# Fitting a minibinder to a ferric uptake regulator

A loop tyrosine, flanked in sequence by a glutamate and an arginine, marks this site on the ferric uptake regulation protein from an unclassified Paludibacter. Facing it is a helical minibinder of 64 residues. All structures and binding effects here are predictions, not measurements.

Target: MKEEPVQPSPIELFTEYLIRHKHRKTPERFAILEKIYGIDGHFNAEELYEQMQHEYRVSLATVYNTLDLLHDAALIVKHQFDGQPAQYEKALGSSMHNHSVCTVCGRIKEFTDKKILMAIKAKEFANFESTHYSLYIYGVCKKCQKKKKQIKKSI

Starting binder: QNMSSKFEALLYKVMILALKAGKKDPEYEKRGNKLYKKAEKSKDEEKAKKELRKLKKELEKALQ

The predicted pose of the binder on its target:
């Protein structure tokens, strides 16, 4: 039985990113990375900060700065629309998730769908073994559809 | 600067534990930061690992 290839950990990837871009390797940055990779689903910066405050003395500014670094390192996914608070999710090691993203308000909703899952599992990739996926479907939510119709009526 | 991957993993684990324990007792954070700086400049990884494991054990006890 063949062993699976070792994937670099989020810590290894972040360390390499920080060295390459000459950023300091602080305990706060790694504590934030560890916290994020323990969250299943989406969060905003304020929610992350509140959770961090239970265990650590970390400033909100440090949370925002670290989120920027993690996004640049491709270790988190960021969604932000029309002045809404940004939503984040870990980029690596997620269970199989489908997401609908409203391009107007930025709301992200997770969903499952057997047909989508089966289609992805049936896909064969040349010289590649898939392990998981993340799917993002962009559109307009019901609330924003109603606002869109209200704007059209006023014209 | 160029540490082995096992040394780096231990170093960051100790740094995170020291930060966490430092919420209760700031001396733990100071000790962690001091050992991090020493370990980062160390030319003897095995000696640095021994010091890190000692502190890790102490931090884990403090966080029980």
């Amino acid at each position: 039985m063949k062993e699976e290839p070792v994937q670099p950990s989020p810590i290894e990837l972040f360390t390499e990113y920080l060295i390459r871009h000459k950023h300091r390797k602080t305990p706060e940055r790694f504590a934030i990375l560890e916290k994020i990779y323990g969250i299943d689903g989406h969060f905003n910066a304020e929610e992350l900060y509140e959770q961090m405050q239970h265990e650590y003395r970390v400033s909100l500014a440090t949370v925002y700065n670290t989120l920027d670094l993690l996004h640049d390192a491709a270790l988190i996914v960021k969604h932000q629309f029309d002045g809404q608070p940004a939503q984040y999710e870990k980029a690596l090691g997620s269970s199989m998730h489908n997401h609908s993203v409203c391009t107007v308000c930025g709301r992200i909703k997770e969903f499952t769908d057997k047909k989508i899952l089966m289609a992805i599992k049936a896909k064969e990739f040349a010289n590649f073994e898939s392990t998981h996926y993340s799917l993002y479907i962009y559109g307009v939510c019901k609330k924003c559809q109603k606002k869109k119709k209200q704007i059209k009526k006023s014209i | 600067q160029n540490m082995s991957s096992k040394f780096e993993a231990l170093l960051y684990k100790v740094m995170i534990l020291a930060l966490k324990a430092g919420k209760k007792d700031p001396e733990y954070e100071k000790r962690g930061n001091k050992l991090y700086k020493k370990a980062e400049k160390s030319k003897d990884e095995e000696k640095a690992k021994k010091e890190l494991r000692k502190l890790k054990k102490e931090l884990e006890k403090a966080l029980q």

Each round mutates the template, meaning the best design so far.

## Round 1

Problem: What affinity change is expected from I16L?

Solution: A decrease. In the binder's first helix, Ile16 rests against target Phe30, Ala31, Glu34 and Tyr56. Leucine is similarly hydrophobic but branches differently, and the variant cannot be placed reliably, suggesting that shape matters here. Ile16 stays.

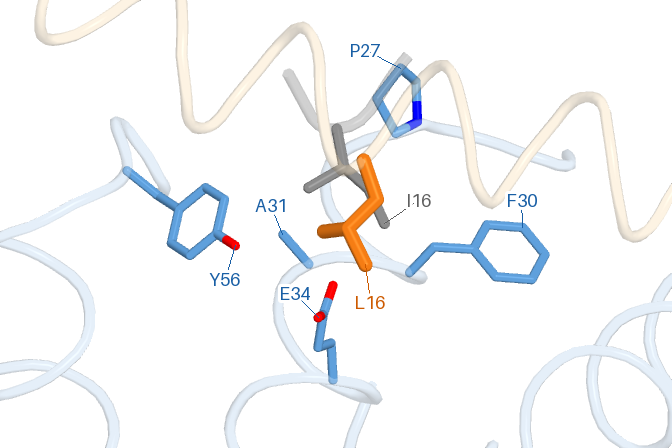
I16L near target Phe30, Ala31, Glu34 and Tyr56, with the old side chain gray, the new one orange and target residues blue. Only one of the repeated predictions is pictured each time, with dashes for its possible hydrogen bonds; some don't hold up in repeat predictions, and the text doesn't count them.

## Round 2

Problem: A colleague thinks Y12F with Y36R weakens binding. Do the predictions agree?

Solution: No, predicted binding is comparable, so the template stands. Binder Tyr12 contacts target Ile11, Thr15 and Phe30, whereas phenylalanine, lacking the hydroxyl, meets Lys25 and Phe30. In the binder's second helix, Tyr36 only grazes target Lys25, while arginine lies against it and hydrogen-bonds to its backbone. Gains and losses may cancel.

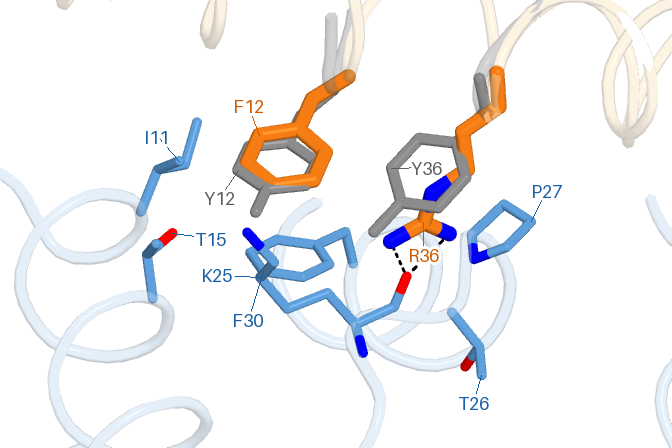
Y12F and Y36R with target Ile11, Thr15, Lys25 and Phe30.

## Round 3

Problem: Would L19K be worth keeping for binding?

Solution: No, predicted binding declines. Binder Leu19 nestles against target Pro27, Glu28 and Tyr56, and the lysine variant has no dependable pose. Burying a charge probably costs more than nearby Glu28 can repay.

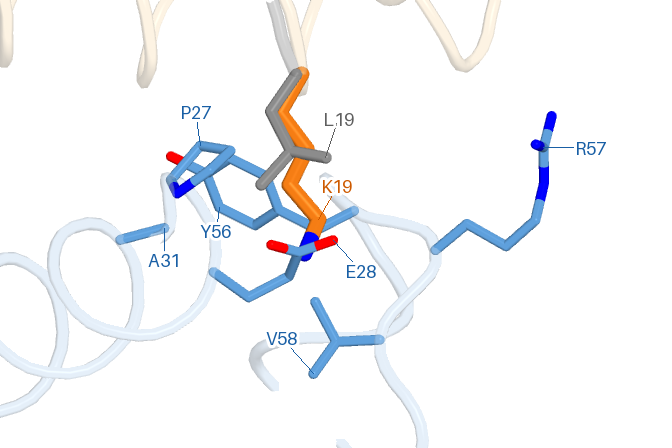
L19K overlaid on the template's pose, beside target Pro27, Glu28 and Tyr56.

## Round 4

Problem: How is affinity expected to respond to K20Y with P26S?

Solution: It is predicted to fall, and both are discarded. Binder Lys20 lies along target Glu55 and Tyr56, forming a salt bridge with the glutamate, while binder Pro26 just brushes target Arg57. The variant's placement is uncertain. Losing the charge pair could explain the decline, though the proline mutation may contribute.

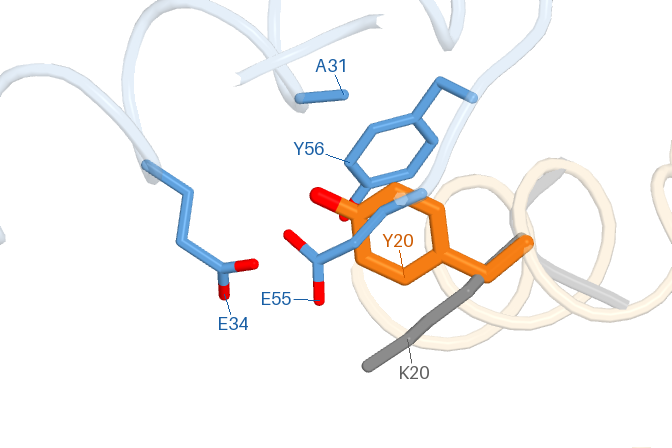
K20Y overlaid on the template's pose, near target Glu55 and Tyr56.

## Round 5

Problem: Does E40D reduce binding, as a colleague suspects?

Solution: No, computed binding is about the same. Binder Glu40 and the shorter aspartate carry the same charge, and both only skim target Lys25. The template keeps Glu40.

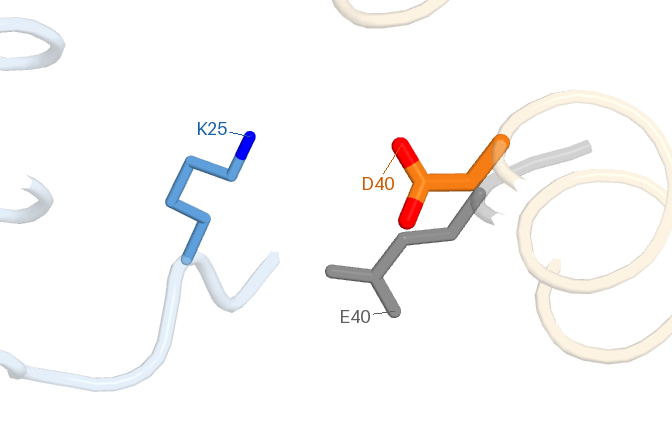
E40D beside target Lys25.

## Round 6

Problem: Are M15N and L19K together worth adopting?

Solution: No, modelled binding weakens. Binder Met15 and Leu19 both cover target Pro27, whose nonpolar ring probably suits them better than polar replacements. No reliable pose emerges. Since L19K is unfavorable alone, the effect of M15N remains unknown.

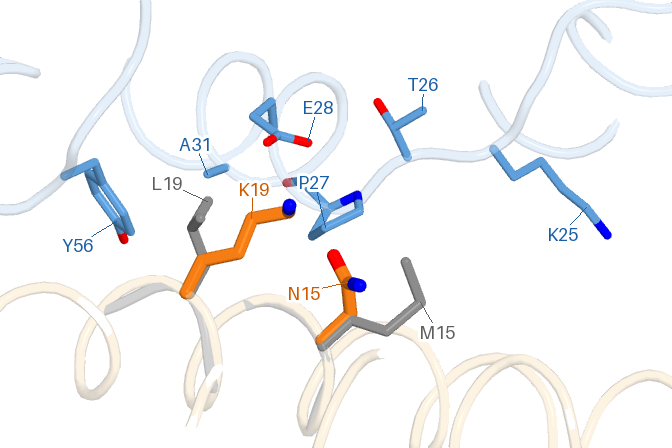
M15N and L19K overlaid on the template's pose, around target Pro27, Glu28 and Tyr56.

## Round 7

Problem: What should Y12L with K23N do to affinity?

Solution: Predicted affinity drops, so neither is kept. Leucine removes the binder's aromatic ring beside target Phe30. Asparagine may be too short to replace binder Lys23, which touches target Tyr56 and hydrogen-bonds to the backbone of Gln53. The variant's contacts are uncertain, and either mutation could be responsible.

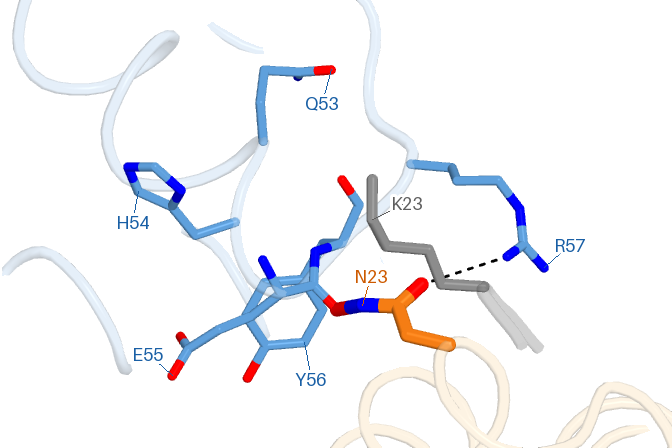
K23N with target Gln53, Tyr56 and Arg57.

## Round 8

Problem: A colleague expects E40M with L52I to bind more poorly. Is that the prediction?

Solution: Yes, predicted binding is poorer, and the template stands. Binder Glu40 scarcely reaches target Lys25, and Leu52, in the binder's third helix, has no lasting target contact. These sparse contacts do not explain the decline or the variant's uncertain pose.

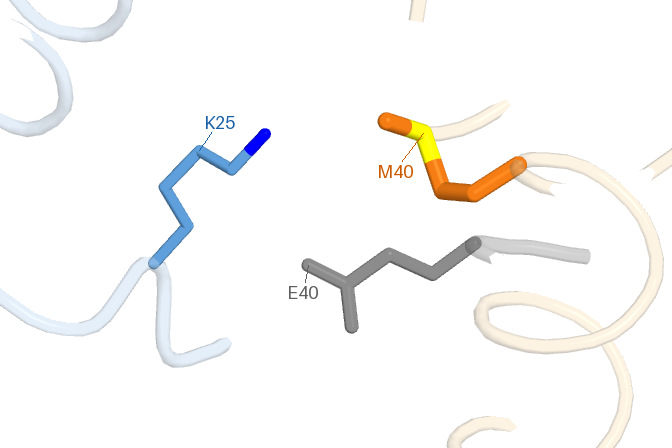
E40M beside target Lys25.

## Round 9

Problem: Would E8Y with W in place of the binder's Tyr12 (Y12W) be worth keeping?

Solution: Yes, predicted binding improves greatly, and both enter the template. Binder Trp12 retains target Ile11 and Phe30 and exchanges Thr15 for Lys25, Thr26 and Pro27. Its larger ring system plausibly covers this patch more fully. Binder Glu8 grazed target Thr15, while Tyr8 finds no steady partner. Elsewhere, binder Ser5 now meets target Glu12, and binder Lys13 forms a salt bridge with target Glu34. This round alone cannot divide the credit.

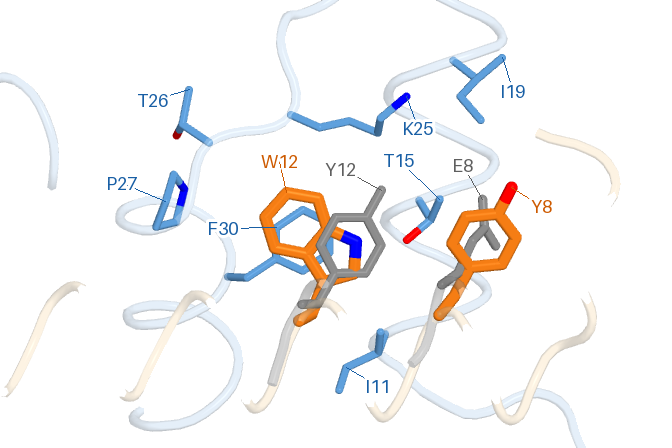
E8Y and Y12W with target Ile11, Thr15, Lys25, Pro27 and Phe30.

## Round 10

Problem: What affinity change is expected from S5N with L19Y?

Solution: A large decrease, so both are dropped. Binder Ser5 touches target Glu12, and binder Leu19 fits among target Pro27, Glu28 and Tyr56. The variant has no trustworthy placement. Tyrosine may be too bulky for leucine's space, but its effect is not isolated.

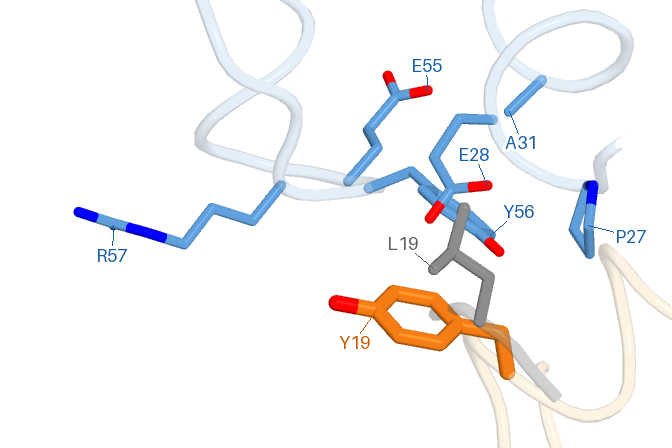
L19Y among target Pro27, Glu28 and Tyr56.

## Round 11

Problem: Does Y36Q weaken binding, as a colleague believes?

Solution: No, predicted binding strengthens, and Gln36 joins the template. Where tyrosine only brushed target Lys25, the flexible amide hydrogen-bonds to its backbone. Binder Tyr8 also settles against target Thr15. The bond may help, although arginine made one too, alongside Y12F, without a net gain.

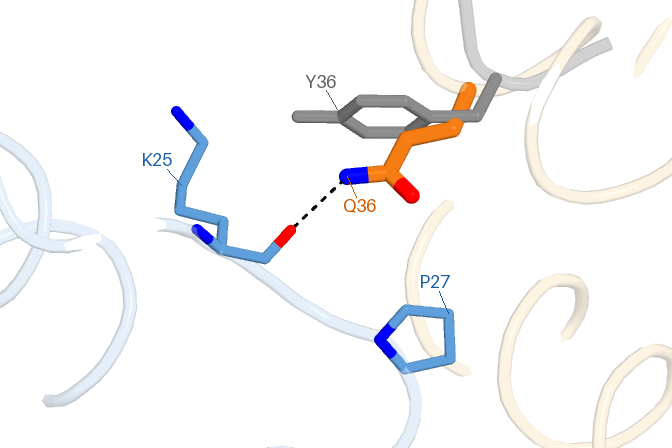
Y36Q near target Lys25 and Pro27.

## Round 12

Problem: Would adopting K20S with K23L pay off?

Solution: No, computed binding falls sharply. Binder Ser20 still touches target Tyr56 but trades the Glu55 salt bridge for a backbone hydrogen bond. Binder Leu23 lies against target Glu55, Tyr56 and Arg57, but the hydrogen bonds to Gln53 and Arg57 disappear. Taken together, the long, charged lysines seem to suit this region better.

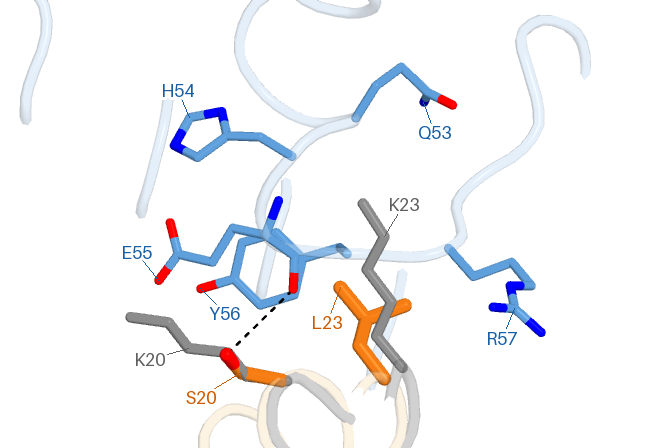
K20S and K23L along target Gln53, Glu55, Tyr56 and Arg57.

## Round 13

Problem: How is affinity expected to respond to Q1N with S5R?

Solution: It is predicted to rise, and both carry forward. Binder Ser5 hydrogen-bonded to target Glu12. Arg5 instead rests against target Pro8 and Glu12 and forms a salt bridge with Glu16. At the binder's tip, Asn1 loses glutamine's contact with target Ile19. A positive charge facing two glutamates is a plausible benefit, though neither mutation is tested alone.

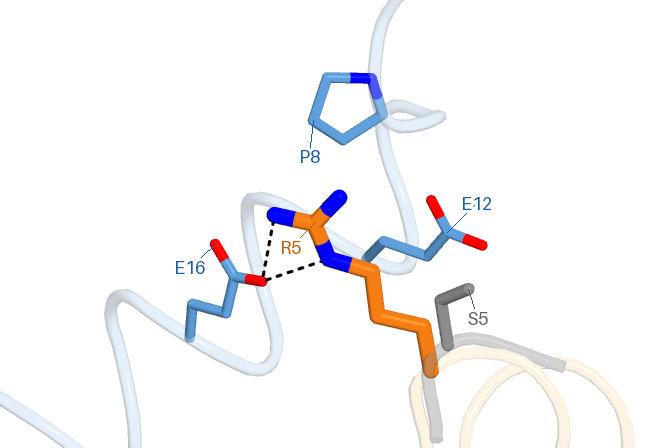
S5R with target Pro8, Glu12 and Glu16.

## Round 14

Problem: A colleague thinks R5S with W12Y lowers affinity. Do the predictions agree?

Solution: Yes, predicted affinity is far lower, and the template stands. Binder Ser5 keeps only target Glu12, losing Pro8 and the Glu16 salt bridge. Binder Tyr12 keeps only target Ile11 and Phe30. A new contact between binder Met15 and target Thr26 apparently cannot compensate.

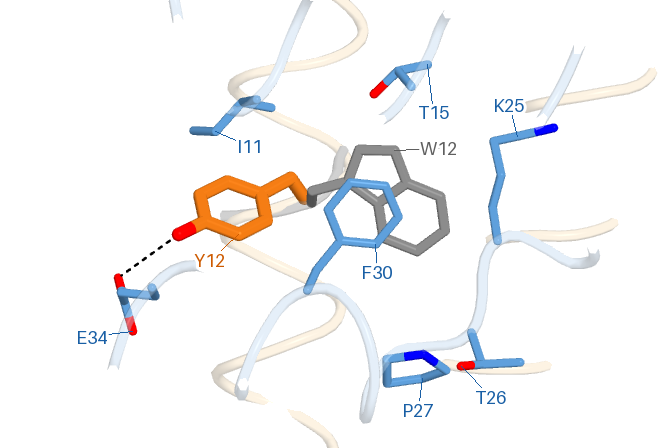
W12Y with target Ile11, Thr26, Pro27 and Phe30.

## Round 15

Problem: Would W12Y alone be worth keeping?

Solution: No, modelled binding declines steeply. Binder Tyr12 touches target Ile11, Thr15 and Phe30 but loses Lys25, Thr26 and Pro27, along with the hydrogen bond that tryptophan makes to Thr15 in this template. New salt bridges from binder Arg5 and Lys13 to target Glu12 and Glu34, respectively, do not rescue it. This single mutation isolates the value of Trp12.

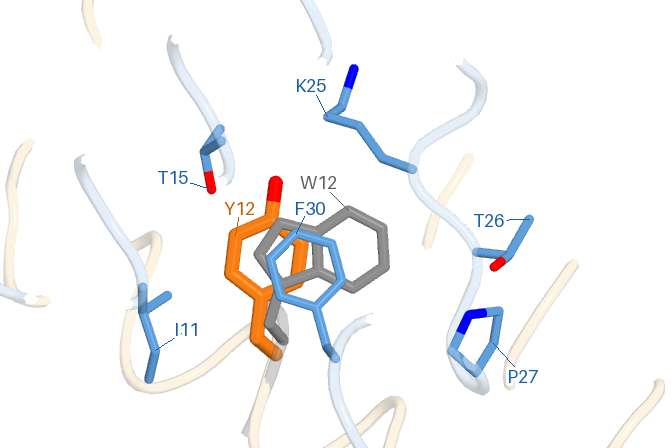
W12Y with target Ile11, Thr15, Lys25, Pro27 and Phe30.

## Round 16

Problem: What should Y8N with M15I do to affinity?

Solution: Predicted affinity decreases, so neither is kept. Binder Tyr8 now lies on target Thr15 and Ile19, contacts the smaller asparagine loses. Binder Ile15 touches target Pro27 as methionine did, but binder Trp12 loses both Pro27 and its hydrogen bond to target Thr15. Either mutation may disturb how the tryptophan sits.

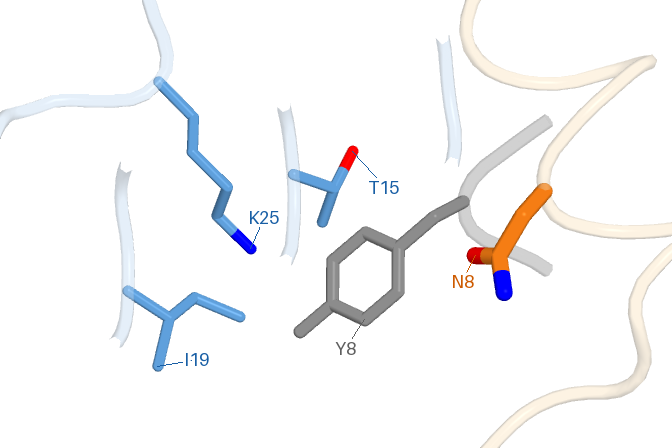
Y8N near target Thr15, Ile19 and Lys25.

## What the target wants

The best design comes from round 13 and carries Q1N, S5R, E8Y, Y12W and Y36Q. It is predicted to bind far better than the start, with a confidently modelled interface.

Final binder: NNMSRKFYALLWKVMILALKAGKKDPEYEKRGNKLQKKAEKSKDEEKAKKELRKLKKELEKALQ

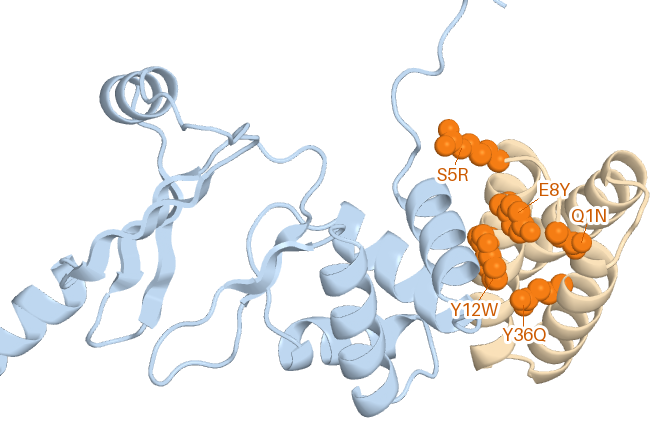
The final complex, with the target pale blue, the binder pale orange and side chains that differ from the start as orange spheres.

The predictions favor an interface carried by the binder's first helix. The clearest preference is tryptophan at position 12, spanning target Ile11, Pro27 and Phe30. Beside it, binder Met15, Ile16 and Leu19 form a hydrophobic strip across target Pro27, Phe30 and Tyr56.

Paired mutations suggest long, positive side chains at both ends: binder Arg5 toward target Glu16, and binder Lys20 and Lys23 around target Glu55 and Tyr56. They also tentatively support an aromatic ring at binder position 8. On the second helix, the predictions favor glutamine at 36, reaching the backbone of target Lys25.

They argue against a smaller side chain at binder position 12, leucine at 16, lysine and possibly tyrosine at 19, and replacing the lysines at 20 and 23 together.